Client: How does a nanobody grip a surface that mixes exposed hydrophobic side chains with charged arginines? My target is a PadR-like transcriptional regulator from Deinococcus.

Target sequence: MPPRMTPQTIAVLLALAQDFDHDHYGFDLLRQTGLQSGTVYPALIRLETHGLVRHFWEEIDPTQAGRPRRRLYRLTASGIELARQLQGRQTGQGVGALA

Starting nanobody: DVQLVESGGGLVQPGGSLRLSCAYSGSSFRILRIDWYRQAPGKERELVAGIFLDDDIYADSTNYADSVKGRFTISRDSAKNTVYLQMNSLKPEDTAVYYCNAFAVEDDEEYDYWGQGTQVTVSS

The two are predicted to dock like this:
């Protein structure tokens, strides 16, 4: 069952769906959606809490790379299905709350 | 520049209870979520429970790994800047180092902060 979705959360979901074969950094989603980090990151957490997105940490050695590991994001199978439903309806209207 | 301090770990008999605490302090970072992870020897770190702190729709919503549902409860006390993990009906397979993680955002940058970990041992 899909969660209640704000237009901004839908935009983040659909940005991930444009290229669901790749893992995405959060900053890529900022650029793709044009939304602020204060909107994108809570949306990612919402989507993950409802089983539509998962995160993991990139596989780098922070010492050799000179920076910390960042989160990568990808749609789950449920996330892909919801994205397809939203694209078939061409709006976020009628998306029910998850659980 | 967020600091996390875990406490409350220890040795407990199967069926017993422990309450872990994660005290968070530091800068003006916007902490969005506090999670408890655990890592048993030879295993990958796994999510145990999380609490969503800073969302205008889902504030204080919680989630749990299937293996701990009904036994563990995550909560927070905002006045004390502390997140708790109440662990009931403990089993030997709950033995692990438990880590607190804070996911925070400042100036369009994301940050993961980690505590030092606290050992939980459930002896059979």
């Amino acid at each position: 069952m899909p969660p209640r979705m704000t237009p901004q959360t839908i935009a983040v979901l659909l940005a991930l769906a444009q290229d669901f074969d790749h893992d995405h950094y959060g900053f890529d989603l900022l650029r793709q959606t044009g939304l602020q980090s204060g909107t994108v990151y809570p949306a990612l957490i919402r989507l993950e809490t409802h089983g539509l997105v998962r995160h993991f940490w990139e596989e780098i050695d922070p010492t050799q790379a000179g920076r910390p590991r960042r989160r990568l994001y990808r749609l789950t199978a449920s996330g892909i299905e919801l994205a397809r439903q939203l694209q078939g309806r061409q709006t976020g209207q009628g998306v029910g709350a998850l659980a | 520049d967020v600091q996390l301090v875990e406490s409350g770990g220890g040795l407990v008999q199967p069926g017993g209870s422990l309450r872990l605490s994660c005290a968070y302090s530091g800068s003006s970072f916007r902490i969005l979520r506090i999670d408890w992870y655990r890592q048993a020897p030879g295993k990958e770190r796994e999510l145990v429970a999380g609490i969503f702190l800073d969302d205008d729709i889902y504030a204080d919503s919680t989630n749990y790994a299937d293996s701990v549902k009904g036994r563990f409860t995550i909560s927070r006390d905002s006045a004390k800047n502390t997140v708790y993990l109440q662990m009931n009906s403990l089993k030997p397979e709950d033995t692990a180092v438990y880590y607190c993680n804070a996911f925070a955002v400042e100036d369009d940058e994301e940050y993961d902060y980690w505590g030092q970990g606290t050992q939980v041992t459930v002896s059979s």

Consultant: It has to cover the greasy patches without burying charges that lack partners. All structures and binding effects here are computed, not measured. Numbering runs sequentially along each chain, without an antibody scheme, and each step mutates the incumbent, the best nanobody so far.

Client: What do Glu110 to Ser and Tyr111 to Phe do in CDR3?

Consultant: They are predicted to boost binding greatly, and become the incumbent. Ser110 still touches target Tyr41 but gives up the glutamate's hydrogen bonds. Phe111 lies against target Arg67, Pro68 and Arg70, where tyrosine had no steady contact. That packing may outweigh the lost bonds, though neither mutation is isolated.

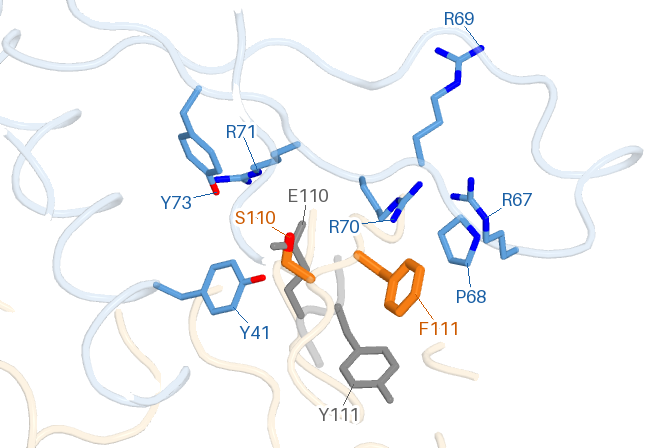
Glu110 to Ser and Tyr111 to Phe near target Tyr41 and Arg67 to Arg71, with old side chains gray, new ones orange and target residues blue. Throughout, dashed lines are the polar contacts of just the one model drawn; some don't hold up in repeat predictions, and the text doesn't count them.

Client: And Tyr58 to Trp in CDR2, with Ser110 to Tyr?

Consultant: This is a much poorer predicted binder. The original residues touch target Pro42 and Tyr41 respectively; the larger pair yields no reliable placement. Crowding is possible at either position.

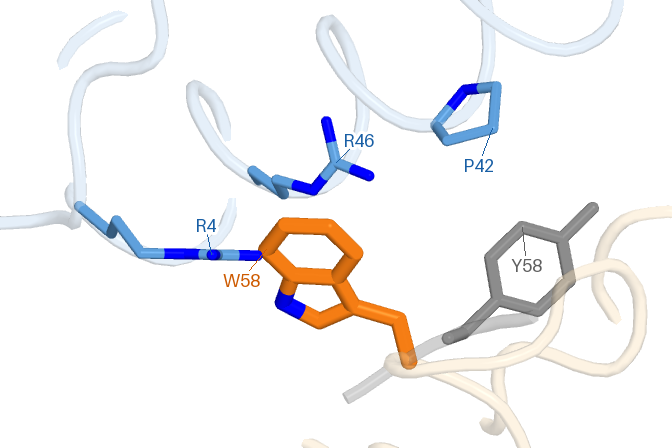
Tyr58 to Trp near target Arg4, Pro42 and Arg46.

Client: What about Tyr113 to Phe in CDR3?

Consultant: It is predicted to diminish binding sharply. Both rings rest on target Pro68, although the binder's Glu109 and Phe111 each lose a contact. The contacts leave the hydroxyl's role unexplained.

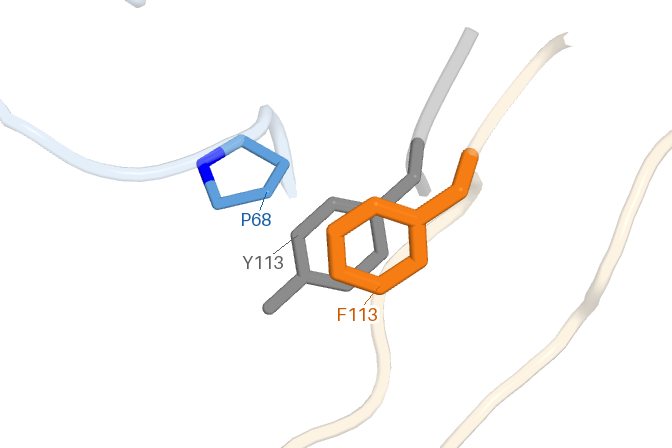
Tyr113 to Phe beside target Pro68.

Client: Asp56 to Ser in CDR2, with Val105 to Phe in CDR3?

Consultant: Expect a far weaker binder. Neither residue at 56 makes steady contact. Phe105 extends valine's reach from target Tyr41 to Ser37 and Gly38, but the binder's Asp108 loses its hold on target Phe27 and Ser37.

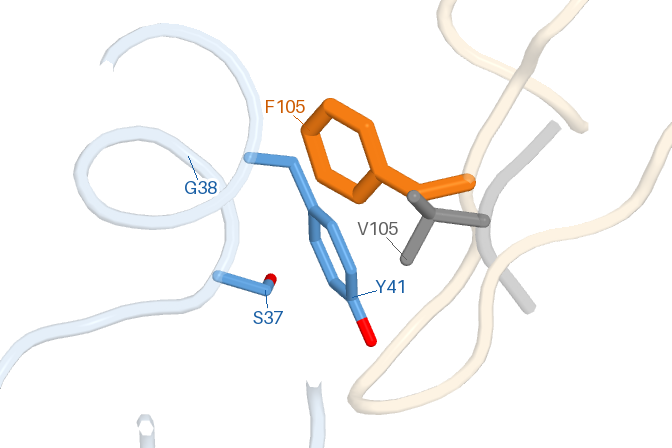
Val105 to Phe near target Ser37, Gly38 and Tyr41.

Client: Arg30 to Gly and Arg33 to Pro, in CDR1?

Consultant: The pair is predicted to diminish binding greatly. Arg30 has no steady partner, while Arg33 touches target Ile45; afterwards, no dependable complex emerges. Either replacement could upset the loop's shape.

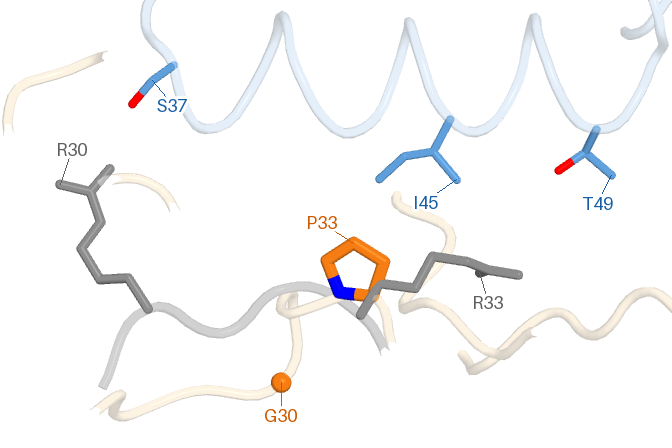
Arg30 to Gly and Arg33 to Pro near target Ser37, Ile45 and Thr49.

Client: How does Glu109 to Val fare in CDR3?

Consultant: Predicted binding is essentially unchanged, and the incumbent stays. Glutamate touches target Phe27 and forms a salt bridge with Arg70; valine only leans on Arg70. The charge pair appears dispensable.

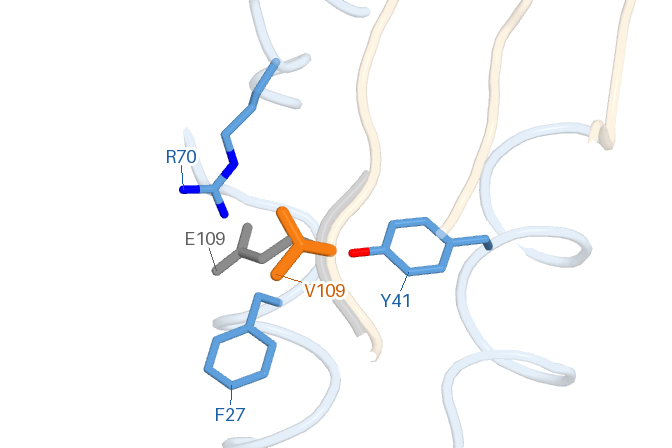
Glu109 to Val near target Phe27, Tyr41 and Arg70.

Client: Phe52 to Trp, in CDR2?

Consultant: That makes a much poorer predicted binder. Tryptophan adds target Pro42 and Arg46 to phenylalanine's Ile45 contact, while the binder's Tyr58 leaves Pro42. The extra bulk may fit this helix badly.

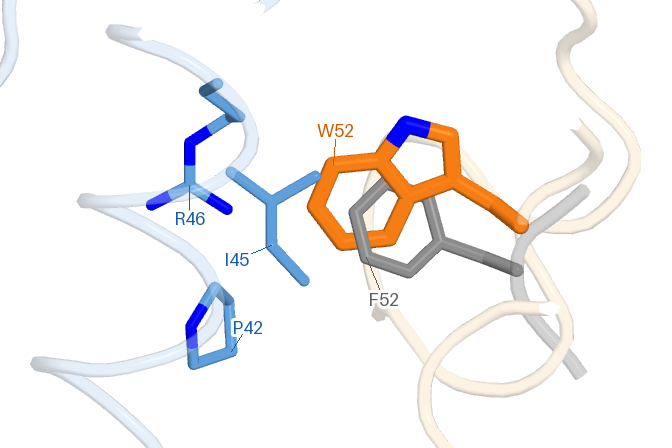
Phe52 to Trp near target Pro42, Ile45 and Arg46.

Client: What happens with Phe111 to Gly?

Consultant: It is expected to be a weaker binder. The ring's packing against target Arg67, Pro68 and Arg70 gives way to a graze of Pro68 and Arg69, suggesting that this loop rewards a broad side chain.

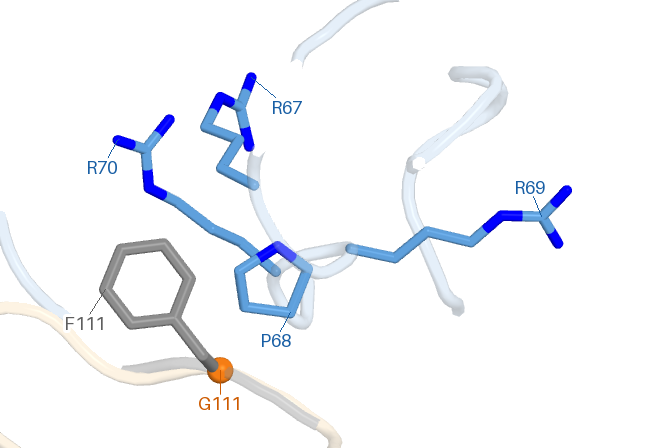
Phe111 to Gly beside target Arg67 to Arg70.

Client: And Tyr58 to Pro with Phe111 to Tyr?

Consultant: Together they are predicted to diminish binding. Pro58 lacks tyrosine's contact with target Pro42, and Tyr111 keeps target Pro68 and Arg70 but misses Arg67. Either loss could matter.

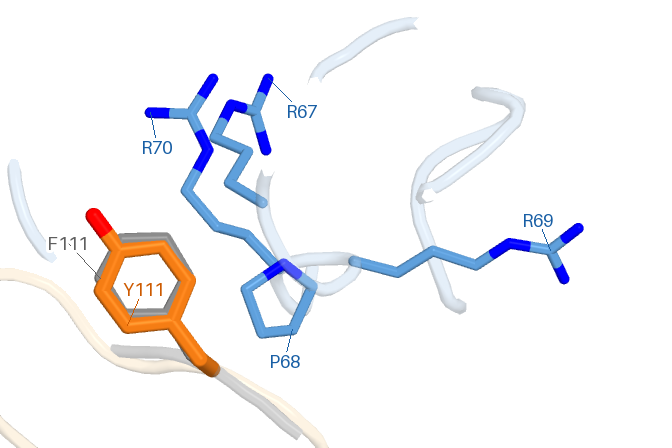
Phe111 to Tyr beside target Arg67 to Arg70.

Client: Arg30 to Gln with Ser110 to Val?

Consultant: The result is a far poorer predicted binder, with no trustworthy placement. Beforehand, only Ser110 has a steady contact, with target Tyr41. A branched residue might fit badly there, but Gln30 could also be responsible.

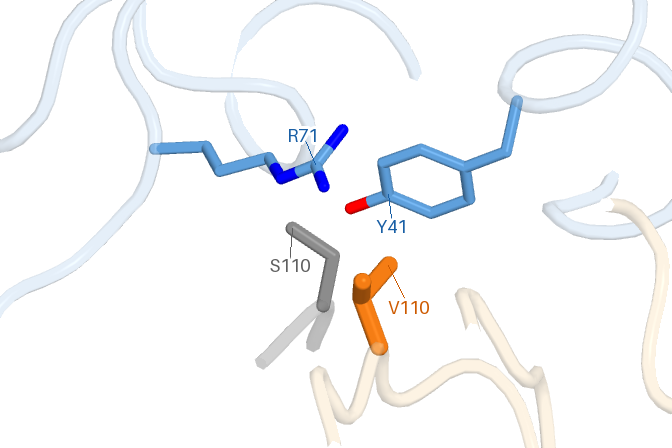
Ser110 to Val near target Tyr41 and Arg71.

Client: Leu32 to Ile in CDR1, with Glu109 to Pro?

Consultant: These are predicted to diminish binding substantially. Ile32 adds target Tyr41 and Ile45 to leucine's Pro42 contact. Pro109, however, loses target Phe27 and Arg70, and neighbouring Asp108 loses several contacts. Since valine is tolerated at 109, backbone strain seems likelier than lost charge, though Ile32 may contribute.

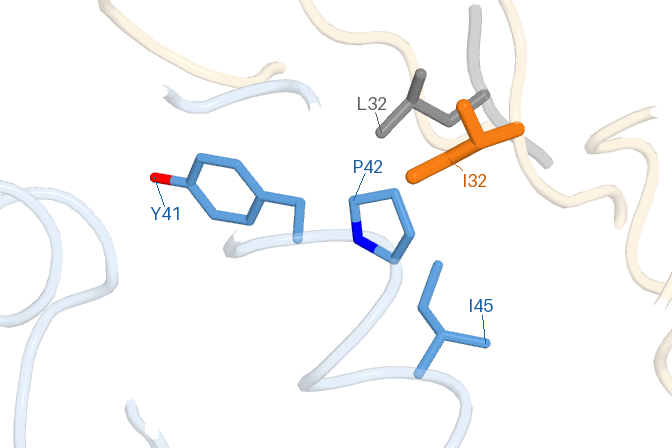
Leu32 to Ile near target Tyr41, Pro42 and Ile45.

Client: What about Asp108 to Phe in CDR3?

Consultant: It is expected to be a much weaker binder. Phenylalanine retains target Phe27 and the backbone hydrogen bond to Tyr41, but loses Leu30 and the hydrogen bond to Ser37. A compact polar residue seems to suit this spot.

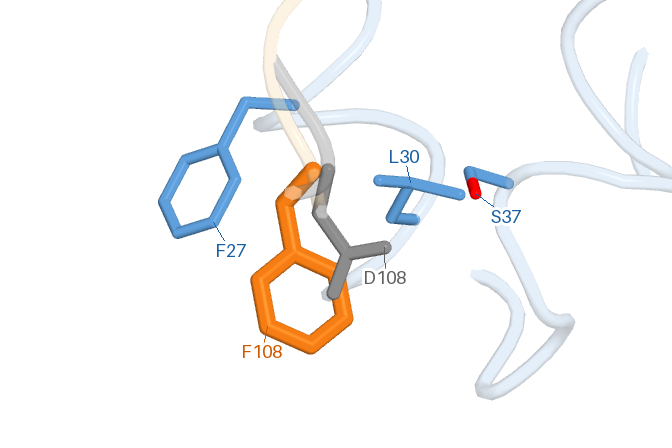
Asp108 to Phe near target Phe27, Leu30 and Ser37.

Client: Asn101 to Ser, at the base of CDR3?

Consultant: Here the mutation is predicted to diminish binding severely. Asparagine hydrogen-bonds to target Arg71, which serine is probably too short to reach. The binder's framework Tyr37 also leaves target Trp57.

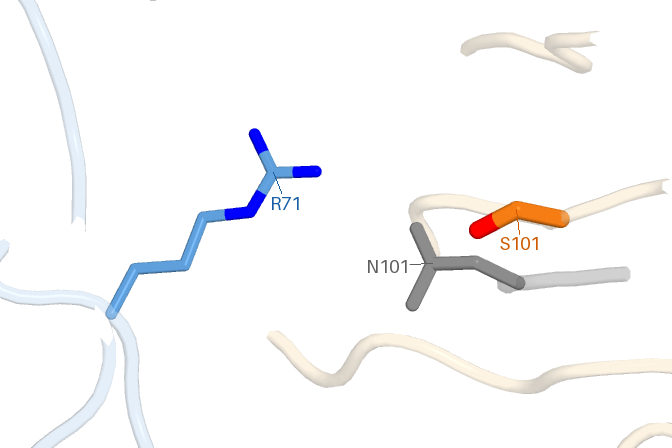
Asn101 to Ser beside target Arg71.

Client: And Arg33 to Ile?

Consultant: That is a poorer predicted binder. Both residues touch target Ile45, but the binder's Asn101 and Asp108 lose hydrogen bonds to target Arg71 and Ser37. The cost may be indirect.

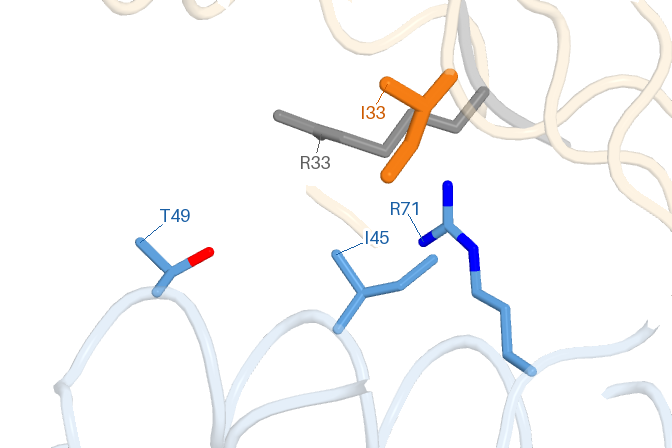
Arg33 to Ile near target Ile45, Thr49 and Arg71.

Client: How about Asn101 to Tyr?

Consultant: Expect a much weaker binder. Where asparagine bonds to target Arg71, tyrosine gives no credible complex. Taken with serine, this suggests a narrow size preference.

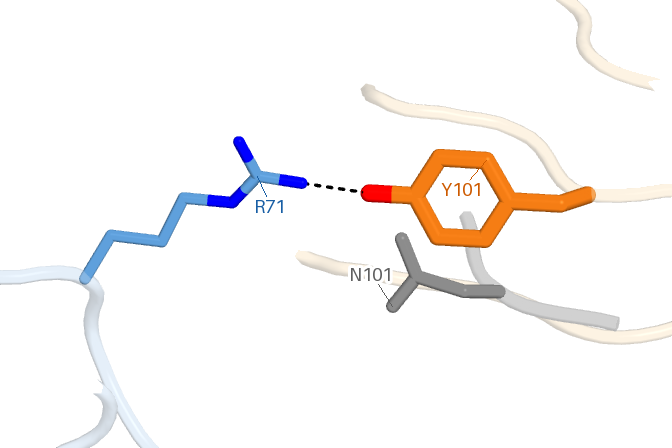
Asn101 to Tyr beside target Arg71.

Client: Phe52 to Ile with Asp56 to Ser?

Consultant: The pair is predicted to boost binding and becomes the incumbent. Ile52 keeps the contact with target Ile45, and position 56 still has no steady partner. The binder's Leu32 gains target Tyr41 and Ile45, and its Ile57 replaces Tyr58 on target Pro42. A smaller residue at 52 may let them settle, though Ser56 could help too.

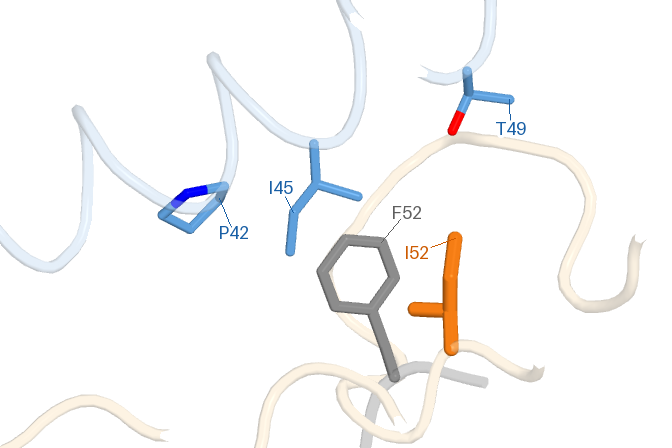
Phe52 to Ile near target Pro42, Ile45 and Thr49.

Client: Ile57 to Val in CDR2, with Asp112 to Trp in CDR3?

Consultant: This is a far poorer predicted binder. Val57 keeps target Ile45 but trades Pro42 for Arg46. Trp112 touches more of the target, yet forfeits aspartate's hydrogen bond to Trp57 and salt bridge with Arg71. Those polar losses are a plausible cause, but are not isolated.

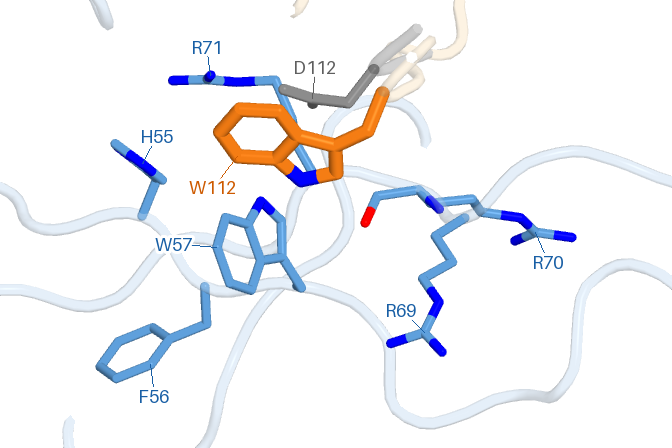
Asp112 to Trp near target His55, Trp57, Arg69 and Arg71.

Client: Phe103 to Glu, in CDR3?

Consultant: It is predicted to diminish binding greatly. Glutamate gains a salt bridge with target Arg71 and a hydrogen bond to Tyr73, but abandons the ring's packing on Tyr41 and Ile45. Hydrophobic cover appears to matter more.

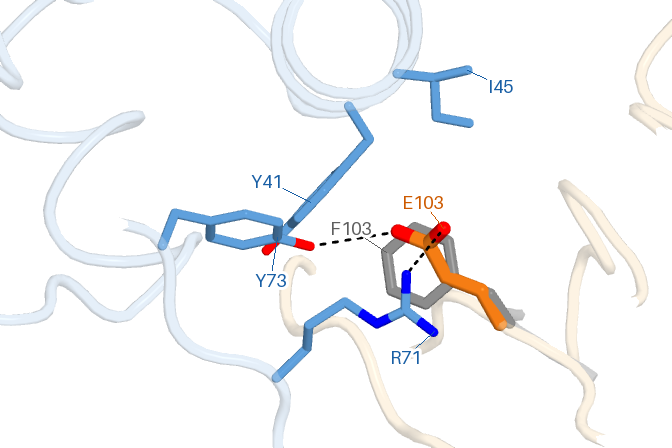
Phe103 to Glu near target Tyr41, Ile45, Arg71 and Tyr73.

Client: And Val105 to Phe on this incumbent?

Consultant: It is expected to be a stronger binder, and is kept. Valine touches only target Tyr41; the ring also covers Ser37 and Gly38, and the binder's Ser56 gains a backbone hydrogen bond to target Arg46. This design differs from the earlier Ser56 and Phe105 variant only by Ile52, so the ring's value seems to depend on its background.

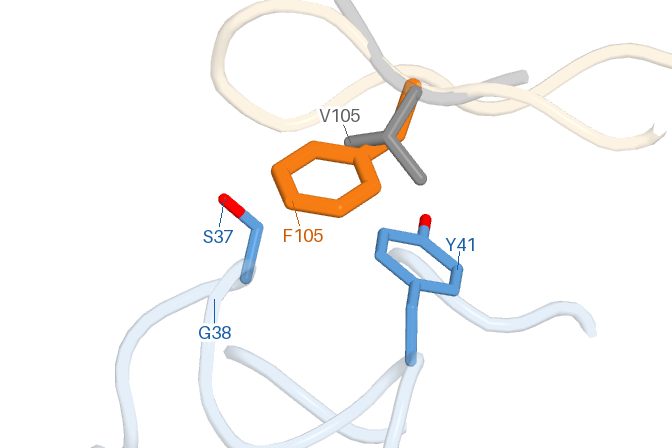
Val105 to Phe against target Ser37, Gly38 and Tyr41.

Client: Which design is best overall?

Consultant: That one, a far better predicted binder than the start, with a confidently modelled interface. It carries Phe52 to Ile, Asp56 to Ser, Val105 to Phe, Glu110 to Ser and Tyr111 to Phe.

Final nanobody: DVQLVESGGGLVQPGGSLRLSCAYSGSSFRILRIDWYRQAPGKERELVAGIILDDSIYADSTNYADSVKGRFTISRDSAKNTVYLQMNSLKPEDTAVYYCNAFAFEDDESFDYWGQGTQVTVSS

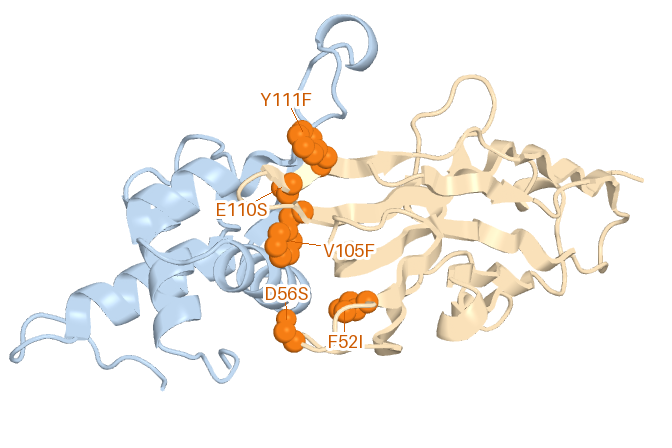
The final complex, with the target pale blue, the binder pale orange and side chains differing from the start as orange spheres.

Client: What does this target want from a binder?

Consultant: The predictions favor hydrophobic cover for the target helix bearing Tyr41, Pro42 and Ile45, supplied by binder Leu32, Ile52, Ile57 and Phe103, with Phe105 when Ile52 is present. Against the target's Pro68 loop, they favor the rings of Phe111 and Tyr113.

They also favor keeping binder Arg33, Asp108 near target Leu30, and Asp112 against target Trp57 and Arg71. Asn101 beats both replacements, although its hydrogen bond is absent from the final model. Ser110 is preferred only on evidence from paired mutations, and the charge at 109 looks optional.

They disfavor bulky rings at 52, 101 and 108, glutamate at 103 and glycine at 111, and every variant that introduces proline fares worse. Extra contacts alone are a poor guide to predicted binding.